The site on this TfoX-like protein from Gammaproteobacteria posed a problem of grip. It is a long, mostly helical surface whose middle offers little more than alanine methyl groups, with leucines and charged side chains toward either end. A binder has to bury that shallow nonpolar strip while accommodating the charges around it.

Target sequence: MTDHRLIDLPNIGAYSAHELERVDIVTAHDLRQLGAVQAFHRVWFHAERKPTENLLWALAGALDGRHWKSYDYHEKQALLNALEAHRKAQTLHDELQA

Starting minibinder, 82 residues: SPSAEEDEEEEEELEEILEILDSLRERAMSALRRAKRRAAQGGSSEAEEEIIRALVRLIRSIYSLIAMVNLMIAEIRRRASQ

Predicted structure:
């Protein structure tokens, strides 16, 4: 079990760590268990000011040990496709709850 | 190299799986739209509401699979860019 602080991960500074902690993503282990896409969506969903896609690359890079600027067009498209599918699943979940 | 060829083949197969999942999603969405239309026109019954709930769960599962396969593709593309 790796319980490093979020700020110890690449790409994650104090601001991003705080935003993650506000949605109950507190450690590197928490982020790895949830994955970058679900973590980004949770932050995005609860934020008053929506994060940009740069946060998605930052979270993916934090887990992969990569700088967030290192993702190329094709890698970014796959991450965005995963995010869109996750959003659609959550939309249907909300409809079922209603 | 054999590793690069294997990655290309795996990505192609995953993209084909995405096409299949998208087709399944569309068919399930069509069935859901028909079920909702019936419920709205004839008043809903318990059985019809059960069908609607089952279709929603199915479609959610399909989207979850689509998300998973796209993450696998992202990982393959990550390896190729190193």

All structures and binding effects here were predicted by a model, and experiments might show otherwise. The binder met the site mainly through its second helix. Each round made one replacement in the reference, meaning the best design up to that point.

## Round 1: R77→Y

Binder R77, late in helix 2, lay against target H74 and E75 and hydrogen-bonded to the H74 backbone. With R77→Y included, the binder was predicted to outbind the start by a wide margin, and it became the reference. Tyrosine kept both neighbours without the hydrogen bond, so a flat ring probably covered this patch better than a flexible, charged chain.

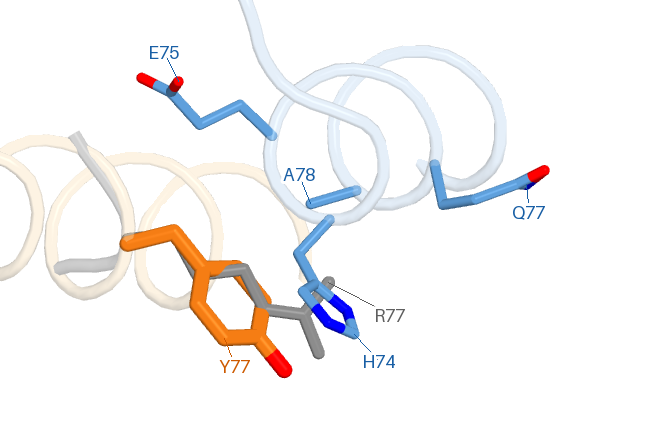
R77→Y, with the old side chain gray, the new one orange, and target H74, E75, Q77 and A78 blue. In every panel, a dashed line is a polar contact in that particular model; the text goes by what most predictions agree on, which may be fewer bonds.

## Round 2: N70→D

Binder N70 rested on target N81 and A82, midway along the site. The model suggested that N70→D left affinity far lower, and it was dropped. The variant could not be placed reliably. Since the two side chains are nearly the same shape, the likely cost was burying a charge.

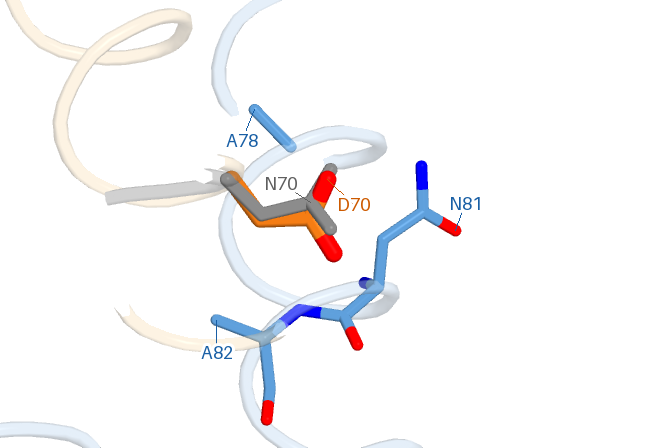
N70→D laid onto the earlier design's pose, with target A78, N81 and A82.

## Round 3: Y63→F

Binder Y63 covered target A85, K88 and A89. All told, the Y63→F variant was predicted to bind more weakly, so tyrosine stayed. Phenylalanine kept K88 and A89 but lost A85, and binder V56 parted from target L92. The hydroxyl may have helped position the ring, although it had no evident hydrogen-bond partner.

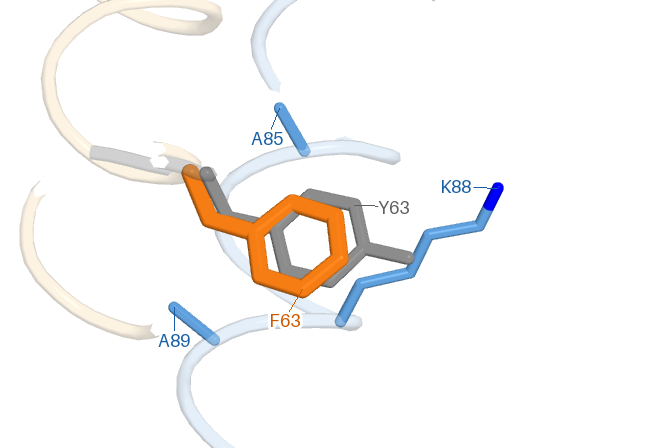
Y63→F beside target A85, K88 and A89.

## Round 4: R53→W

Binder R53, in helix 2, had no lasting contact with the target. The computed outcome of R53→W was no real change in binding, and the reference stood. Tryptophan found no partner either, presumably lying too far out for its large ring to be buried.

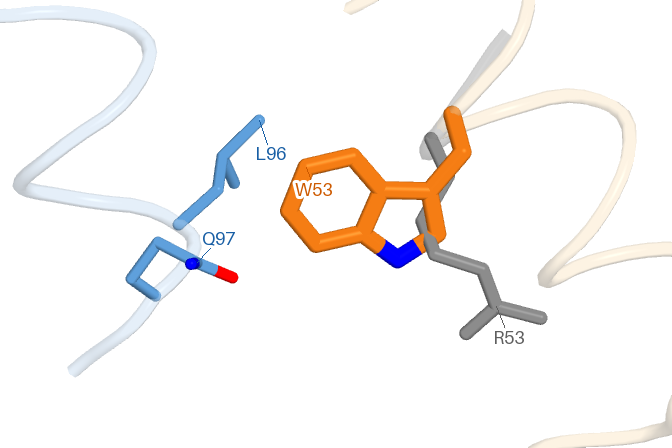
R53→W with target L96 and Q97.

## Round 5: I66→T

Binder I66 touched target A85. With I66→T in place, the binder was expected to track the reference closely, and the replacement was not adopted. Threonine still met A85, although binder R60 lost its hydrogen bond to target H93. A smaller branched side chain apparently sufficed to cover the alanine.

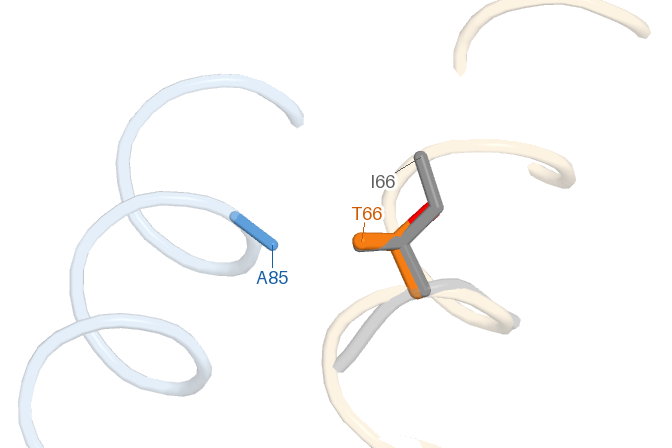
I66→T next to target A85.

## Round 6: L71→H

Binder L71 sat against target A82. The model put affinity far lower after L71→H, and leucine was retained. No dependable bound arrangement emerged. A polar imidazole was probably a poor match for a methyl group, which offers no hydrogen bonds in exchange for displaced water.

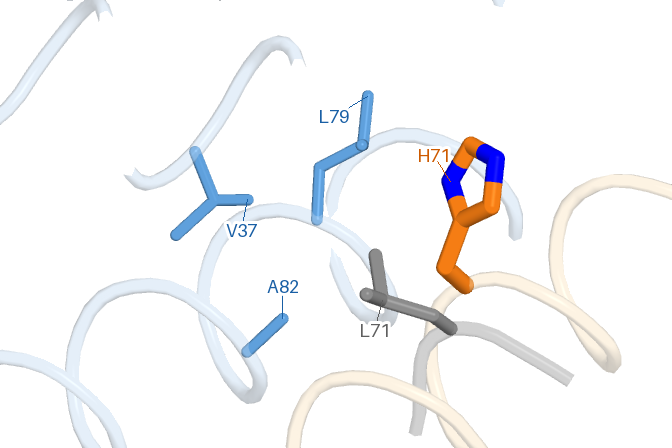
L71→H with target V37, L79 and A82.

## Round 7: Y77→V

Binder Y77 lay along target H74 and E75. Overall, the Y77→V variant was predicted to bind much more weakly and was discarded. Its position on the target was uncertain. Valine likely lacked the reach of both tyrosine and arginine, and its branching also suits helices poorly.

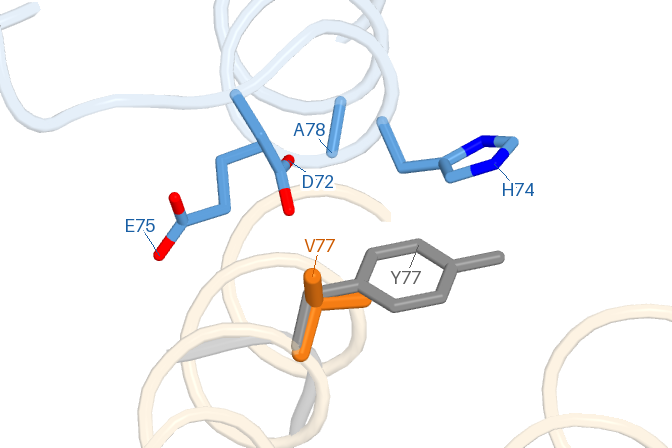
Y77→V with target D72, H74, E75 and A78.

## Round 8: R78→L

Binder R78 formed a salt bridge with target D64, close to the like charge of target R66. The predicted result of R78→L was a large loss of binding, so arginine stayed. The model reached no trustworthy complex. Losing the partner for D64 seems to have outweighed any relief from repulsion.

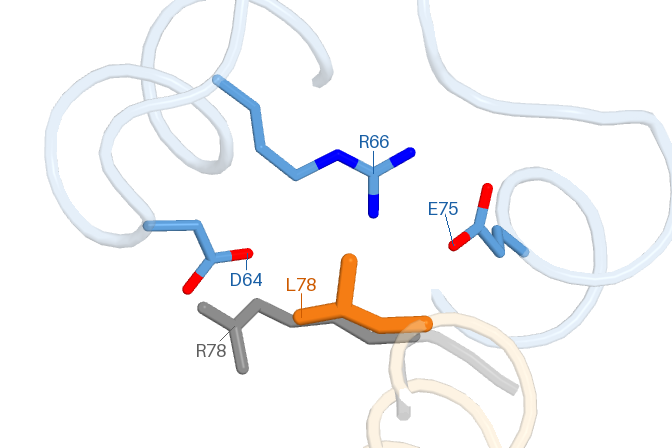
R78→L near target D64, R66 and E75.

## Round 9: A67→W

Binder A67 faced target A82. Carrying A67→W, the binder was expected to fall far short of the reference, which was kept. Tryptophan reached target V37 and Q38 as well as A82, so lost contact did not explain the result. Its bulk may have crowded a spot where the helices approached closely.

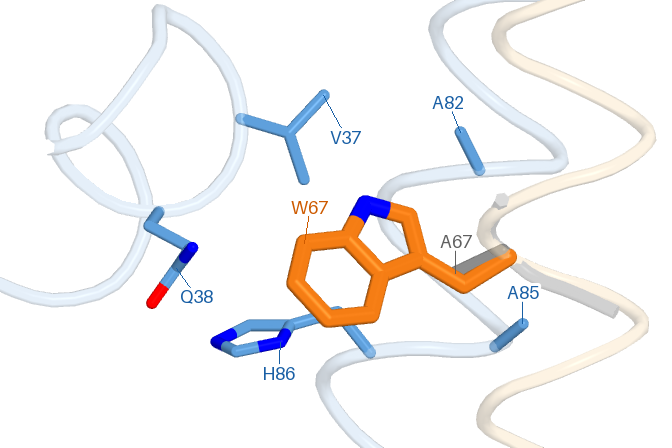
A67→W among target V37, Q38, A82, A85 and H86.

## Round 10: A74→F

Binder A74 touched target L79. The model indicated that A74→F left affinity much higher, and the replacement joined Y77 in the reference. The ring contacted target Y71, E75 and L79, probably filling a hollow that alanine had left open. Binder S81 gained hydrogen bonds to target R66 and E75, while binder R60 lost contact with target H93.

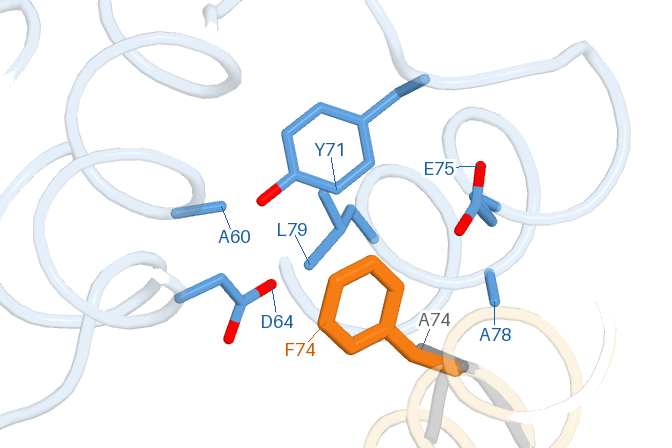
A74→F among target A60, D64, Y71, E75, A78 and L79.

## Round 11: N70→M

Binder N70 still bordered target N81 and A82. On balance, the N70→M variant bound more weakly in the model and was set aside. Methionine touched the same residues, leaving the cause unclear. Taken with the aspartate result, this suggested a preference for a compact, neutral, polar side chain.

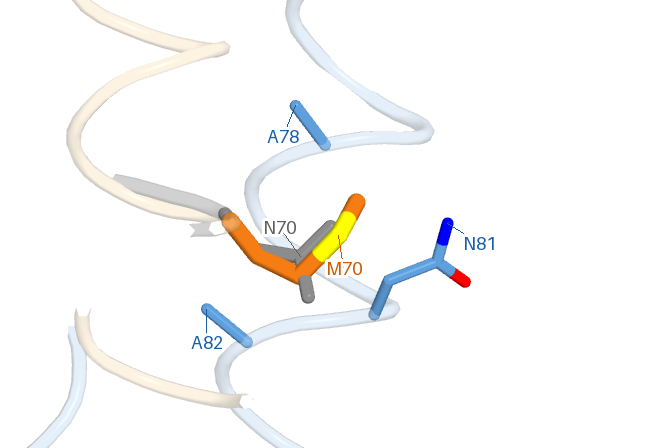
N70→M beside target A78, N81 and A82.

## Round 12: R78→W

Binder R78 remained paired with target D64. The modelled outcome of R78→W was a loss of binding, and it was rejected. Tryptophan lay against target D64 and R66 without a salt bridge. Binder R60 regained target H93 but lost its hydrogen bond to the target A89 backbone. As with leucine, nonpolar surface apparently could not substitute for the charge pair.

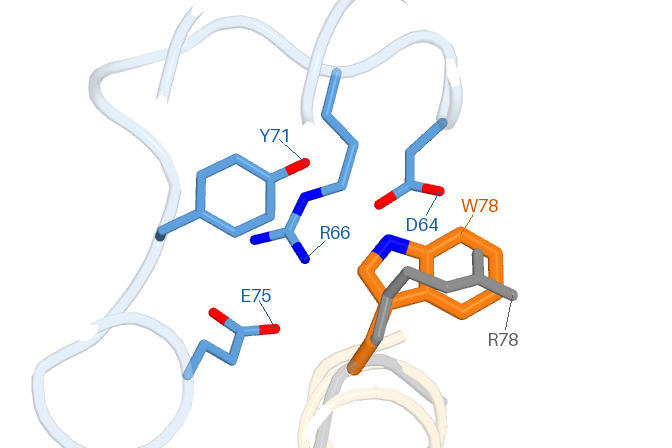
R78→W with target D64, R66, Y71 and E75.

## Round 13: R53→A

Binder R53 still had no regular partner on the target. With R53→A included, predicted binding stayed close to that of the reference, which was unchanged. Alanine was equally unengaged. Tolerance of both large and small residues implied that this position contributed little.

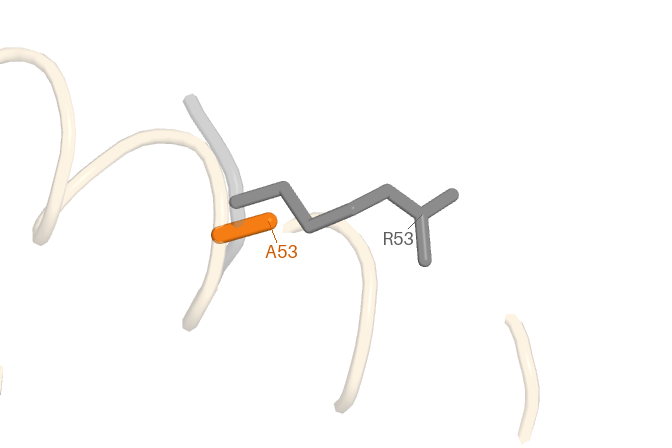
R53→A, with no target residue near enough to be drawn.

## Round 14: K36→A

Binder K36, in helix 1, touched target L96 and hydrogen-bonded to its backbone. The model suggested that K36→A left affinity where it was, and lysine was kept. Alanine lost both interactions, which were perhaps too exposed to water to be worth much.

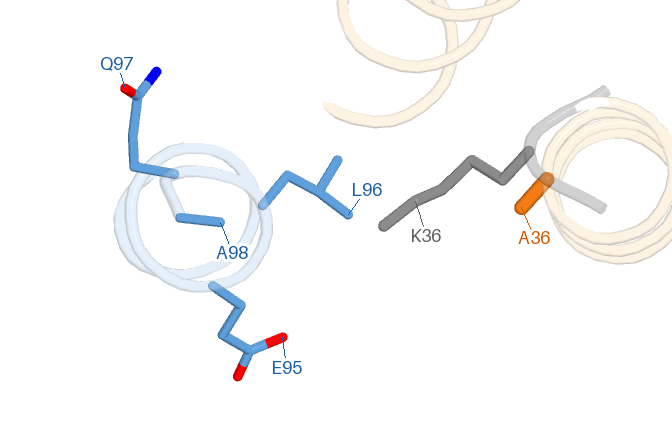
K36→A with target E95, L96, Q97 and A98.

## Round 15: I59→L

Binder I59, in helix 2, leaned on target L92. All told, the I59→L variant was predicted to bind more strongly and became the reference. Leucine only grazed L92, but binder K36 gained a salt bridge to target E95, and binder R57 met target L96. Binder R60 exchanged its hydrogen bond to target A89 for packing contact. The benefit may therefore have come from a small resettling of this end of the interface.

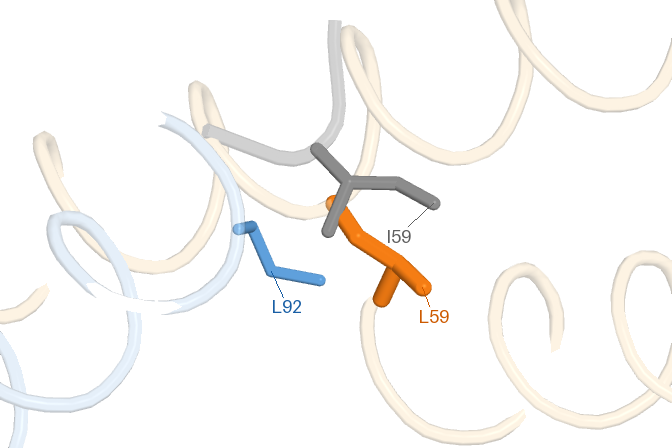
I59→L beside target L92.

## Round 16: I17→E

Binder I17, in helix 1, made no persistent target contact. The computed outcome of I17→E was essentially unchanged binding, and it was not carried forward. Glutamate also stayed clear of the target, probably too distant for its charge to matter.

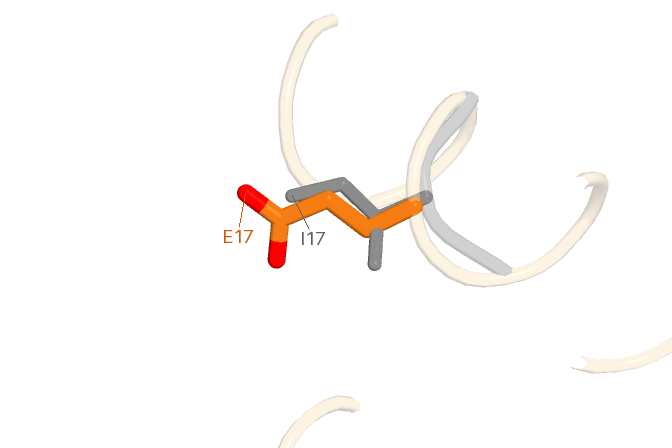
I17→E, with no target residue close enough to show.

## Round 17: L59→F

Binder L59 lightly brushed target L92. With L59→F, the binder was predicted to underperform the reference, so leucine remained. Phenylalanine made fuller contact with L92, and binder L32 reached target L96. However, binder K36, V56 and R57 lost their respective contacts with target E95, L92 and L96. The larger ring plausibly improved its own contact at its neighbours' expense.

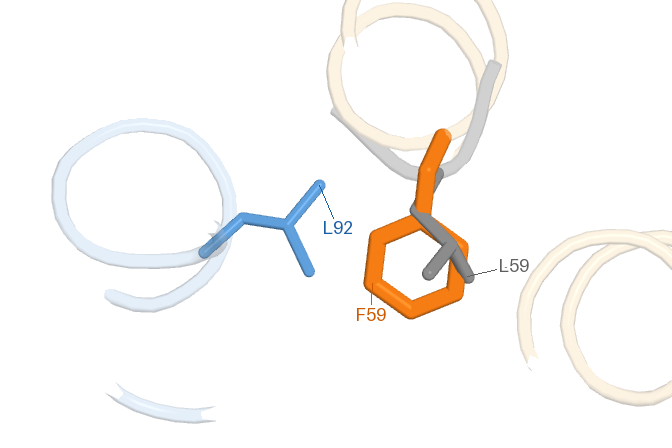
L59→F beside target L92.

## The resulting design

The best design overall carried I59→L/A74→F/R77→Y. It was predicted to bind far more strongly than the start, with a confidently modelled interface.

Final sequence: SPSAEEDEEEEEELEEILEILDSLRERAMSALRRAKRRAAQGGSSEAEEEIIRALVRLLRSIYSLIAMVNLMIFEIYRRASQ

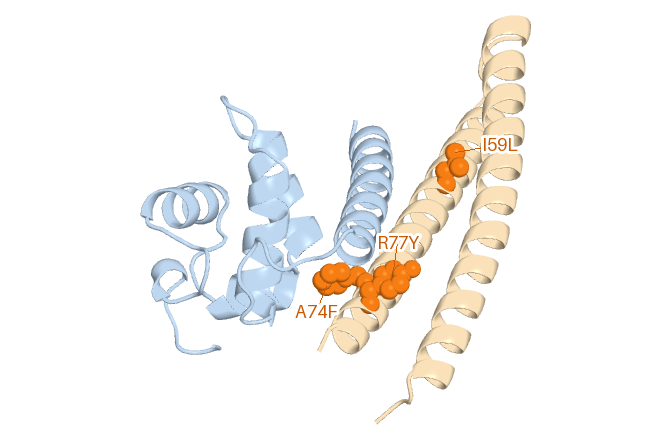
The final complex, with the target pale blue, the binder pale orange and side chains that differ from the start as orange spheres.

## What the target wanted

The predictions favored a helix with aromatic rings at binder positions 74 and 77: phenylalanine against target Y71, E75 and L79, and tyrosine along target H74, E75 and A78. Beside them, they favored arginine at 78 to pair with target D64.

Around target A82, the preferred binder residues were small at 67, a neutral amide at 70 and aliphatic at 71. Farther along, tyrosine suited 63, and leucine at 59 appeared to let binder V56, R57 and R60 settle around target L92 and L96. Binder positions 17, 36, 53 and 66 tolerated the replacements tried.

The predictions argued against bulky rings at binder 59 and 67, removal of the hydroxyl at 63, an acid or methionine at 70, histidine at 71, a short branched residue at 77 and loss of the positive charge at 78.